User: The target is proline iminopeptidase from Bacillales.

Target sequence: MQGIISKVNGVSLWHLVQGQGIPIVLLHGGPGAYDYLEPVAELLDDGCFQIIRYEQRGSWRSEKTGPYDIETFIEDLEQLRIHLGLKNWVVCGHSWGASLALAYSTKYHTNVEALIYISGTGVNPAWHADYRTNRLNRMSPTDREKYIYLRSVIETMNGEEKEHTKERLRELSLRTDLFNQDNFNKLPRIDGEFVNNEVNQKVGSECNEYFENEKFKKAISLNKFPSLFIHGETDPRPYNYVKELASNLQNCEFALIPNAGHYPWLDNSDALGKQINKFLSKYVLE

Starting minibinder: MSDDYLDNPKFRDFMIRLIKEDIPKLPPDNQILLGYFAVAAIRNVRDGKDPDEAISFLRGVYEEFK

Computed backbone of the complex, before any changes:
């Protein structure tokens, strides 16, 4: 099914609406990537839900125009809701999209039926240092030695050799996002024409300050809508800070997906689907 | 092969400072990881690579884990 492009909040956004029923919007990661969430939409394809997917401002099929900041991305999403004529919806995000889902749901809480927060980072800045350490520790000893060696010599390289070595380093790091290495070729492509580096850098930098803000932390503690926080057991982004966030909220559940990394639908789609559908049955369909 | 890297005063003095003053300031897991990077730098110098490049590399790694 092909999506359509609509002018929303002064920007042309690609979006796709599938099915009928209770609306659920899926927010992709990056920031600056693209809609890679079709597998998640398939887990929800049971005749009960209308699934909305879109590409955020500056991403692949959507218009590449500023400003690129978190408040603008929140307003883009709210204006998409209005454009679609929806009174409220379930908001489901992955990675950066989970952060956006939380920020949106906190500002527009009366429009939110429920929040689903997949593979986010929480609101405790300590995750940044743990993340770097976890990636190295989750590499096999052979891969870690190769990574360290390539890091130690890359600045002496030039041209094509340096670019090849950058790709090798990225591959070694990305493998730590997966529990099952056989899934490596199924990872979303976050490179080249499929990522907007300006959005990634500007919004990525803003995330650290925005979500670590005490005023924001106080605001999220007042949210009353049901929420599900989901994290893969082996994600280099540690689950303890997400569990901590969840423990401070009302009507909140936390689920750890066994044998799964940063993309739980790749490593353990059955467990992910079960947790999401159990949550939706309990809080949204009843 | 010997400990030729110790014969370079600049590299030796840098490594002594790194081990005695800089590494202990890091969280315990990061001290271990920086050790792995230090071994790689020592190996590179023993293999004939420029000690100044090894020093620059380790400074960068230290800032990442700081």
């Amino acid at each position: 099914m092909q999506g359509i492009i609509s002018k929303v909040n002064g920007v042309s956004l690609w979006h796709l609406v599938q099915g009928q029923g209770i609306p659920i919007v899926l927010l992709h990661g990056g920031p600056g990537a693209y809609d890679y969430l079709e597998p998640v939409a398939e887990l929800l394809d049971d005749g009960c839900f209308q699934i909305i997917r879109y590409e955020q401002r500056g991403s692949w099929r959507s218009e590449k125009t500023g400003p690129y900041d978190i408040e603008t991305f929140i307003e883009d999403l709210e204006q998409l809701r209005i454009h679609l004529g929806l009174k409220n919806w379930v908001v489901c995000g992955h990675s950066w999209g989970a952060s956006l889902a939380l920020a949106y749901s906190t500002k527009y809480h009366t429009n939110v039926e429920a929040l689903i927060y997949i593979s986010g980072t929480g609101v405790n800045p300590a995750w940044h240092a743990d993340y770097r350490t976890n990636r190295l520790n989750r590499m096999s000893p052979t891969d870690r030695e190769k990574y360290i060696y390539l890091r130690s010599v890359i600045e002496t390289m030039n041209g094509e050799e340096k670019e090849h070595t950058k790709e090798r380093l990225r591959e070694l790091s990305l493998r730590t996002d997966l529990f099952n290495q056989d899934n490596f070729n199924k990872l979303p492509r976050i490179d080249g024409e499929f990522v907007n580096n300006e959005v990634n850098q500007k919004v990525g930098s803003e995330c650290n300050e925005y979500f670590e803000n005490e005023k924001f932390k106080k605001a999220i503690s007042l949210n009353k809508f049901p929420s599900l926080f989901i994290h893969g057991e082996t994600d280099p982004r540690p689950y303890n800070y997400v569990k901590e966030l969840a423990s401070n909220l009302q009507n909140c559940e936390f689920a750890l997906i066994p044998n799964a990394g940063h993309y739980p639908w790749l490593d353990n789609s059955d467990a992910l689907g079960k947790q999401i559908n159990k949550f939706l049955s309990k809080y949204v369909l009843e | 092969m010997s400990d030729d890297y110790l014969d370079n005063p600049k590299f030796r003095d840098f490594m002594i400072r790194l081990i005695k003053e800089d590494i202990p300031k890091l969280p315990p897991d990061n001290q271990i990881l920086l050790g792995y990077f230090a071994v790689a730098a020592i190996r590179n110098v023993r293999d004939g690579k420029d000690p100044d490049e090894a020093i620059s590399f380790l400074r960068g790694v230290y800032e990442e884990f700081k």

All complexes and binding outcomes here are computed predictions, not measurements.

With the starting binder as the template, what does N30Y+E53L+E64W do?

Advisor: It greatly reduces predicted binding. In the template, binder N30 on helix 2 hydrogen-bonds to target T133. On helix 3, E53 grazes target T156, while E64 forms a salt bridge with target R151 and a backbone hydrogen bond with target R132. Tryptophan cannot form that salt bridge, and tyrosine may be too bulky to replace N30. The design has no reliable placement on the target, however, and the loss cannot be assigned to any one substitution. The template stays.

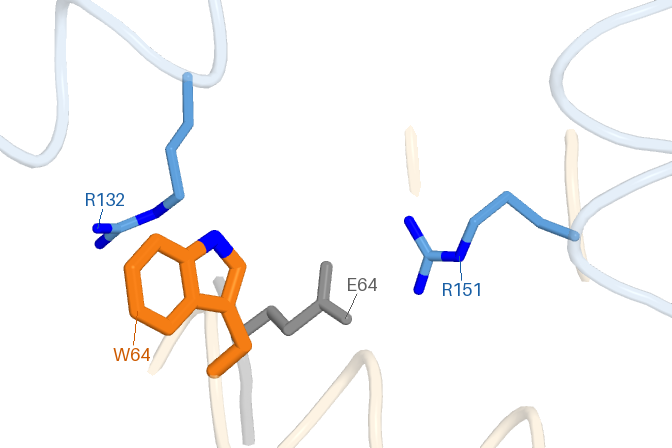
E64W is overlaid on the template's pose, with the old side chain in gray, the new one in orange and target R132 and R151 in blue. Here and below, any dashes link polar atoms that lie close in one sampled model; some don't hold up in repeat predictions, and the text doesn't count them.

User: How does D29N+N44D+F65A fare?

Advisor: This design is a much poorer predicted binder, and it is set aside. Binder D29 only brushes target T133 in the template, but N44 hydrogen-bonds to target S152 and F65 rests against target L136. Alanine removes the ring that covers this leucine, and aspartate at 44 exchanges an amide that can donate a hydrogen bond for a charged acceptor. Either could matter, but the new complex is too uncertain to tell.

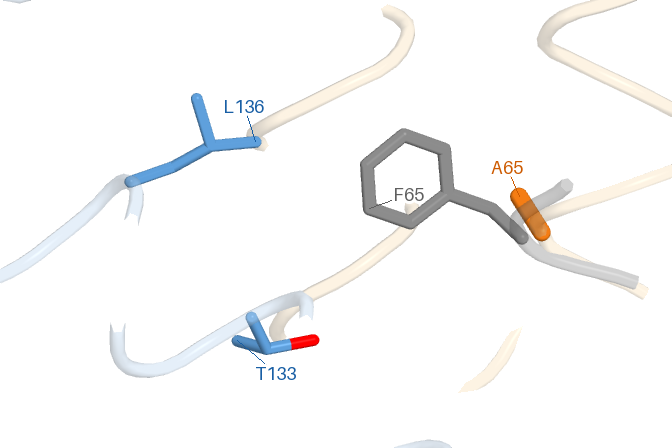
F65A is overlaid on the template's pose beside target T133 and L136.

User: What about D29A?

Advisor: Predicted binding is improved. Position 29, on binder helix 2, makes only glancing contact with target T133 as either aspartate or alanine, so the contacts do not explain the gain. Alanine favors a helix more than aspartate does, and it may steady the turn that carries N30. The D29A design becomes the template.

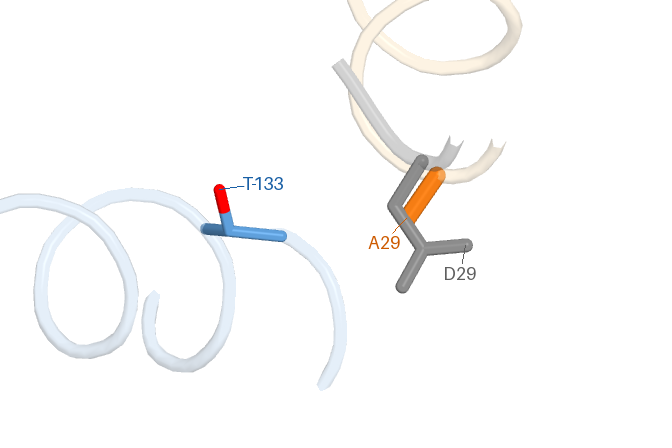
D29A is shown next to target T133.

User: What happens with E64Y?

Advisor: It is predicted to weaken binding sharply. In the current template, binder E64 lies against target R132, shares a backbone hydrogen bond with it and pairs with target R151. Tyrosine can stack on arginine in principle, but it has no negative charge, and no dependable bound arrangement emerges here. The lost salt bridge is a plausible cause. The template keeps E64.

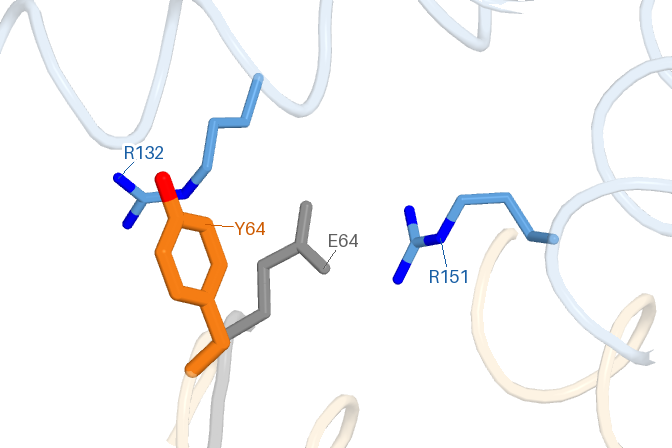
E64Y is superimposed on the template's pose near target R132 and R151.

User: And E64G?

Advisor: Predicted binding is greatly reduced, leaving the template as it is. Glycine removes the side chain that reaches target R151 and lies along target R132, and it may also loosen binder helix 3. The new contacts cannot be read with confidence. Since the smallest residue fares badly as well as a large one, crowding alone is unlikely to explain the sensitivity of position 64.

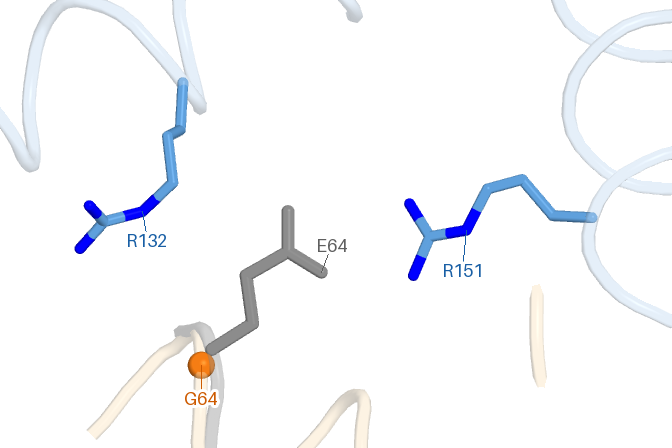
E64G is laid onto the template's pose with target R132 and R151.

User: What does E64D give?

Advisor: It gives a far poorer predicted binder, which is not kept. Aspartate retains the negative charge but is one methylene shorter than glutamate, and the binder no longer has a well-defined position on the target. This suggests that charge is not enough. The carboxylate probably needs the reach of glutamate to meet target R151 while the residue stays against target R132.

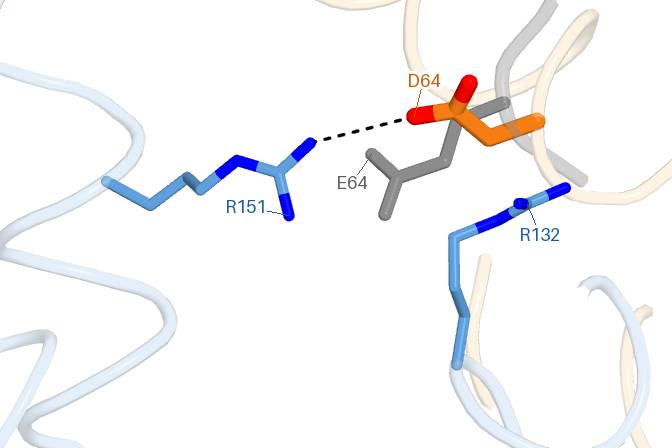
E64D is shown with target R132 and R151.

User: How does L33I+F37L+E64R compare with the template?

Advisor: Predicted binding is much weaker. On helix 2 of the template, L33 contacts target T133 and L136, and F37 contacts target L136 and I148. Both replacements remain hydrophobic, but isoleucine branches closer to the backbone and leucine offers less surface than a phenyl ring. E64R also reverses the charge facing two target arginines. With no trustworthy complex, these effects cannot be separated, and none of the substitutions is carried forward.

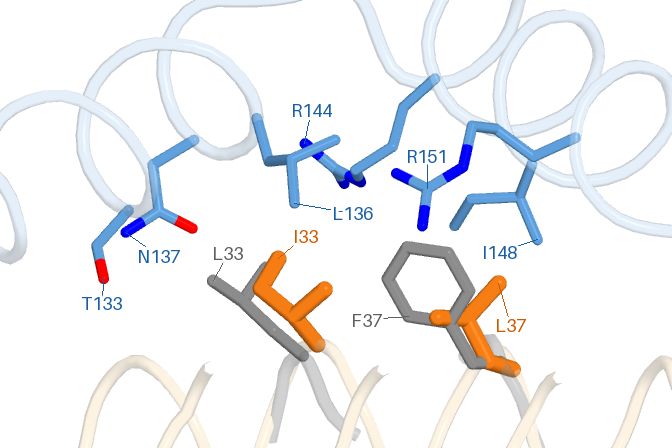
L33I+F37L is overlaid on the template's pose among target T133, L136, N137, R144, I148 and R151.

User: What does E64R do by itself?

Advisor: It is predicted to weaken binding severely, so the template holds. In place of the glutamate's salt bridge, arginine would bring a positive charge near target R132 and R151. Repulsion is a reasonable inference, although the binder's placement is unresolved. E64R is thus enough for a large loss, which leaves open whether L33I and F37L are tolerated.

User: And N30V+F57L+E64Q?

Advisor: This is a much poorer predicted binder, and it is also dropped. Valine has no polar group to continue the hydrogen bond from binder N30 to target T133. Leucine takes away the helix 3 ring at 57 that lies against target R151 and S152. Glutamine has the length of E64 but lacks the charge for its salt bridge. Any of these may contribute, and the modelled complex is too doubtful to single one out.

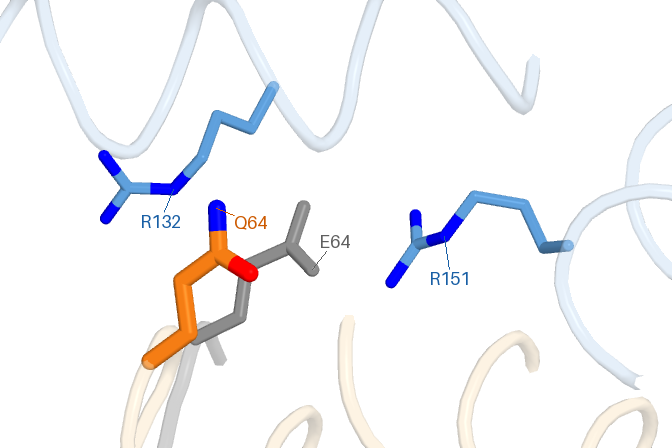
E64Q is superimposed on the template's pose beside target R132 and R151.

User: How does E64R alone fit with the other single substitutions at that position?

Advisor: Its greatly reduced predicted binding matches theirs. Arginine is long but positive, aspartate is negative but short, and tyrosine and glycine are uncharged. The reading that fits them all is that binder position 64 needs both negative charge and sufficient reach to pair with target R151. The template still carries only D29A.

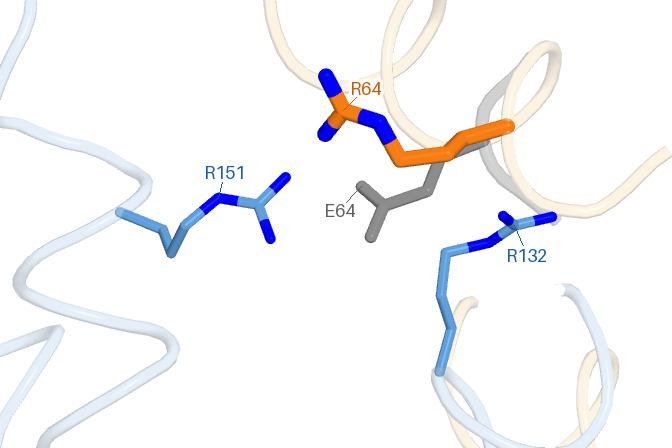
E64R is laid onto the template's pose near target R132 and R151.

User: What is the effect of F57Y?

Advisor: Predicted binding is reduced by a wide margin. Binder F57 sits against target R151 and S152, and tyrosine adds only a hydroxyl at the tip of the ring. Even so, the design finds no convincing fit on the target. The site may lack room for the hydroxyl, or may bury it without a hydrogen-bond partner. The template retains F57.

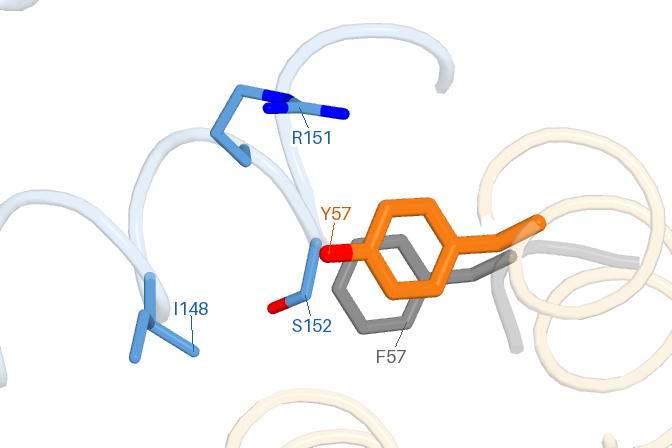
F57Y is shown with target I148, R151 and S152.

User: What about L18F?

Advisor: This design is a better predicted binder. Position 18 is on binder helix 1, and neither leucine nor phenylalanine makes consistent contact with the target, so the interface offers no direct explanation. The larger side chain might improve packing within the binder and support the helices that do meet the target. The template now carries L18F+D29A.

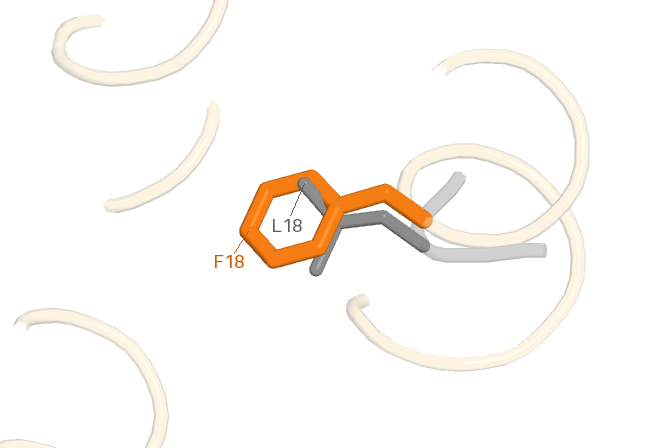
L18F is shown with no target residue close enough to be drawn.

User: How does L33R+F57Y+F65V fare?

Advisor: It is predicted to weaken binding greatly, and the template is unchanged. Binder L33 lies against target T133 and L136, while F65 now contacts target R132 as well as L136. Arginine would put a charge beside that hydrophobic leucine, and valine would cover less of it. No clear binding mode is available to check either idea. Because F57Y alone causes a large loss on the earlier template, this design says little about positions 33 and 65 individually.

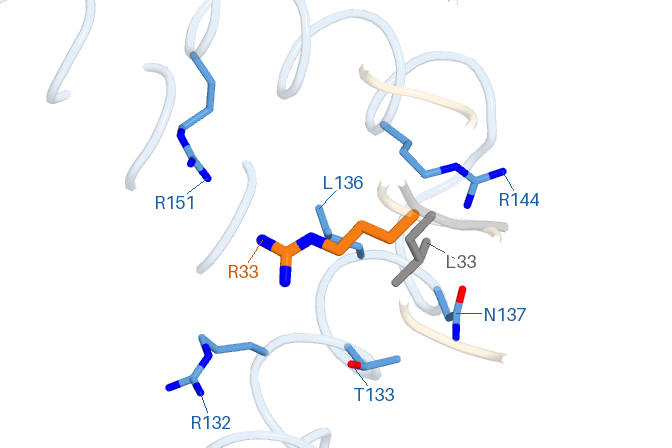
L33R is overlaid on the template's pose among target R132, T133, L136, N137, R144 and R151.

User: And F57K?

Advisor: The result is a far poorer predicted binder. Lysine replaces the flat ring against target R151 and S152 with a flexible chain whose positive charge may repel the arginine, and where the binder sits becomes uncertain. Together with F57Y, this suggests that the site prefers a nonpolar side chain without a polar tip. F57 stays in the template.

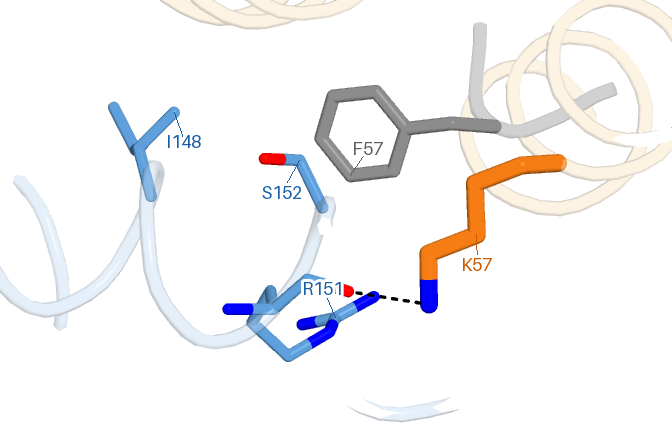
F57K is shown beside target I148, R151 and S152.

User: What does E53K do?

Advisor: Predicted binding is essentially unchanged. Binder E53 only skims target T156, whereas lysine packs against it, and binder L33 gains a contact with target N137. These additions bring no clear benefit, so more contact need not mean a better design. Position 53 tolerates a charge reversal, probably because it lies at the edge of the interface. The template keeps E53.

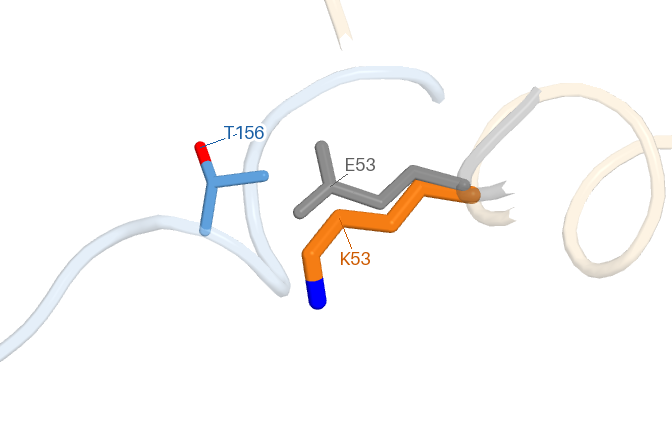
E53K is shown next to target T156.

User: What happens with E64Y now that the template includes L18F?

Advisor: Predicted binding is again greatly reduced. Binder E64 still contacts target R132 and forms its salt bridge with target R151 in this template, and tyrosine again leaves the complex poorly defined. Whatever L18F contributes, it does not appear to compensate for losing the glutamate. The substitution is not kept.

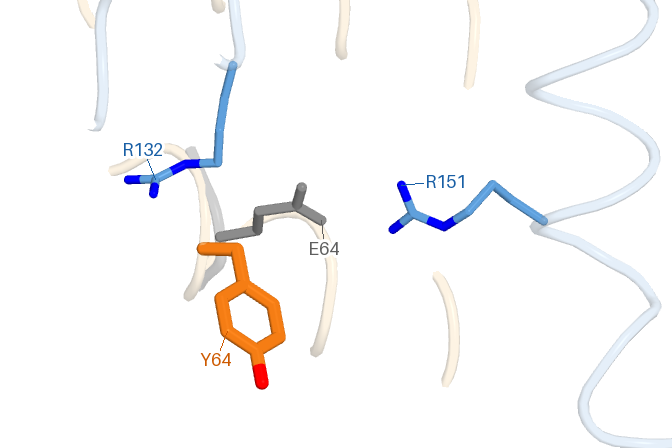
E64Y is superimposed on the template's pose with target R132 and R151.

User: How does M15I+Y36L+E53K compare?

Advisor: It is predicted to strengthen binding. On binder helix 2, Y36 contacts target R144 and I148, while the smaller leucine keeps only I148, a suitable hydrophobic partner. Position 15 on helix 1 has no persistent target contact before or after, and K53 has none here, losing the light touch of E53 on target T156. Since E53K alone is about neutral, M15I or Y36L may be responsible, but neither is isolated and the contacts do not explain the gain. All three substitutions enter the template.

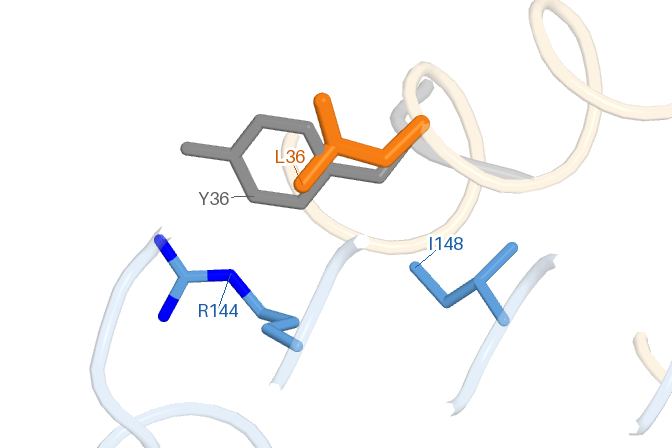
Y36L is shown with target R144 and I148.

User: Which design ranks best overall, and what does this target want from a binder?

Advisor: The best design carries M15I+L18F+D29A+Y36L+E53K. It is a far better predicted binder than the starting one, and its interface is modelled with confidence.

Its sequence is: MSDDYLDNPKFRDFIIRFIKEDIPKLPPANQILLGLFAVAAIRNVRDGKDPDKAISFLRGVYEEFK

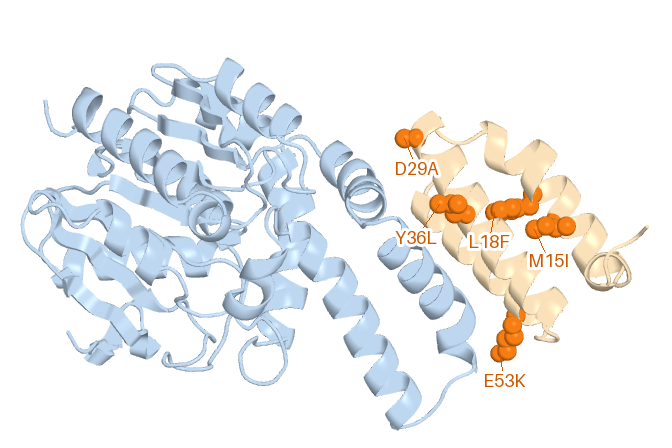
The whole final complex is shown with the target in pale blue, the binder in pale orange and the side chains that differ from the start as orange spheres.

The predictions favor a binder that lays helices 2 and 3 across a helical surface of the target. The clearest preferences are glutamate at binder position 64, with the charge and length to engage target R151 beside R132, and phenylalanine at 57, against target R151 and S152. Shortening, neutralizing or reversing the charge of the first is disfavored, as is giving the second a hydroxyl or a positive charge.

Hydrophobic binder residues L33, L36, F37 and F65 cover target L136 and I148. Around them, binder N30 and N44 hydrogen-bond to target T133 and S152 respectively, R43 pairs with target E145, and loop residue K49 rests on target V153. These positions are changed only in combination or not at all, so their exact requirements are less certain.

The predicted gains come from designs that preserve the central contacts and vary the surroundings: alanine at 29, phenylalanine at 18, and M15I+Y36L+E53K as a group.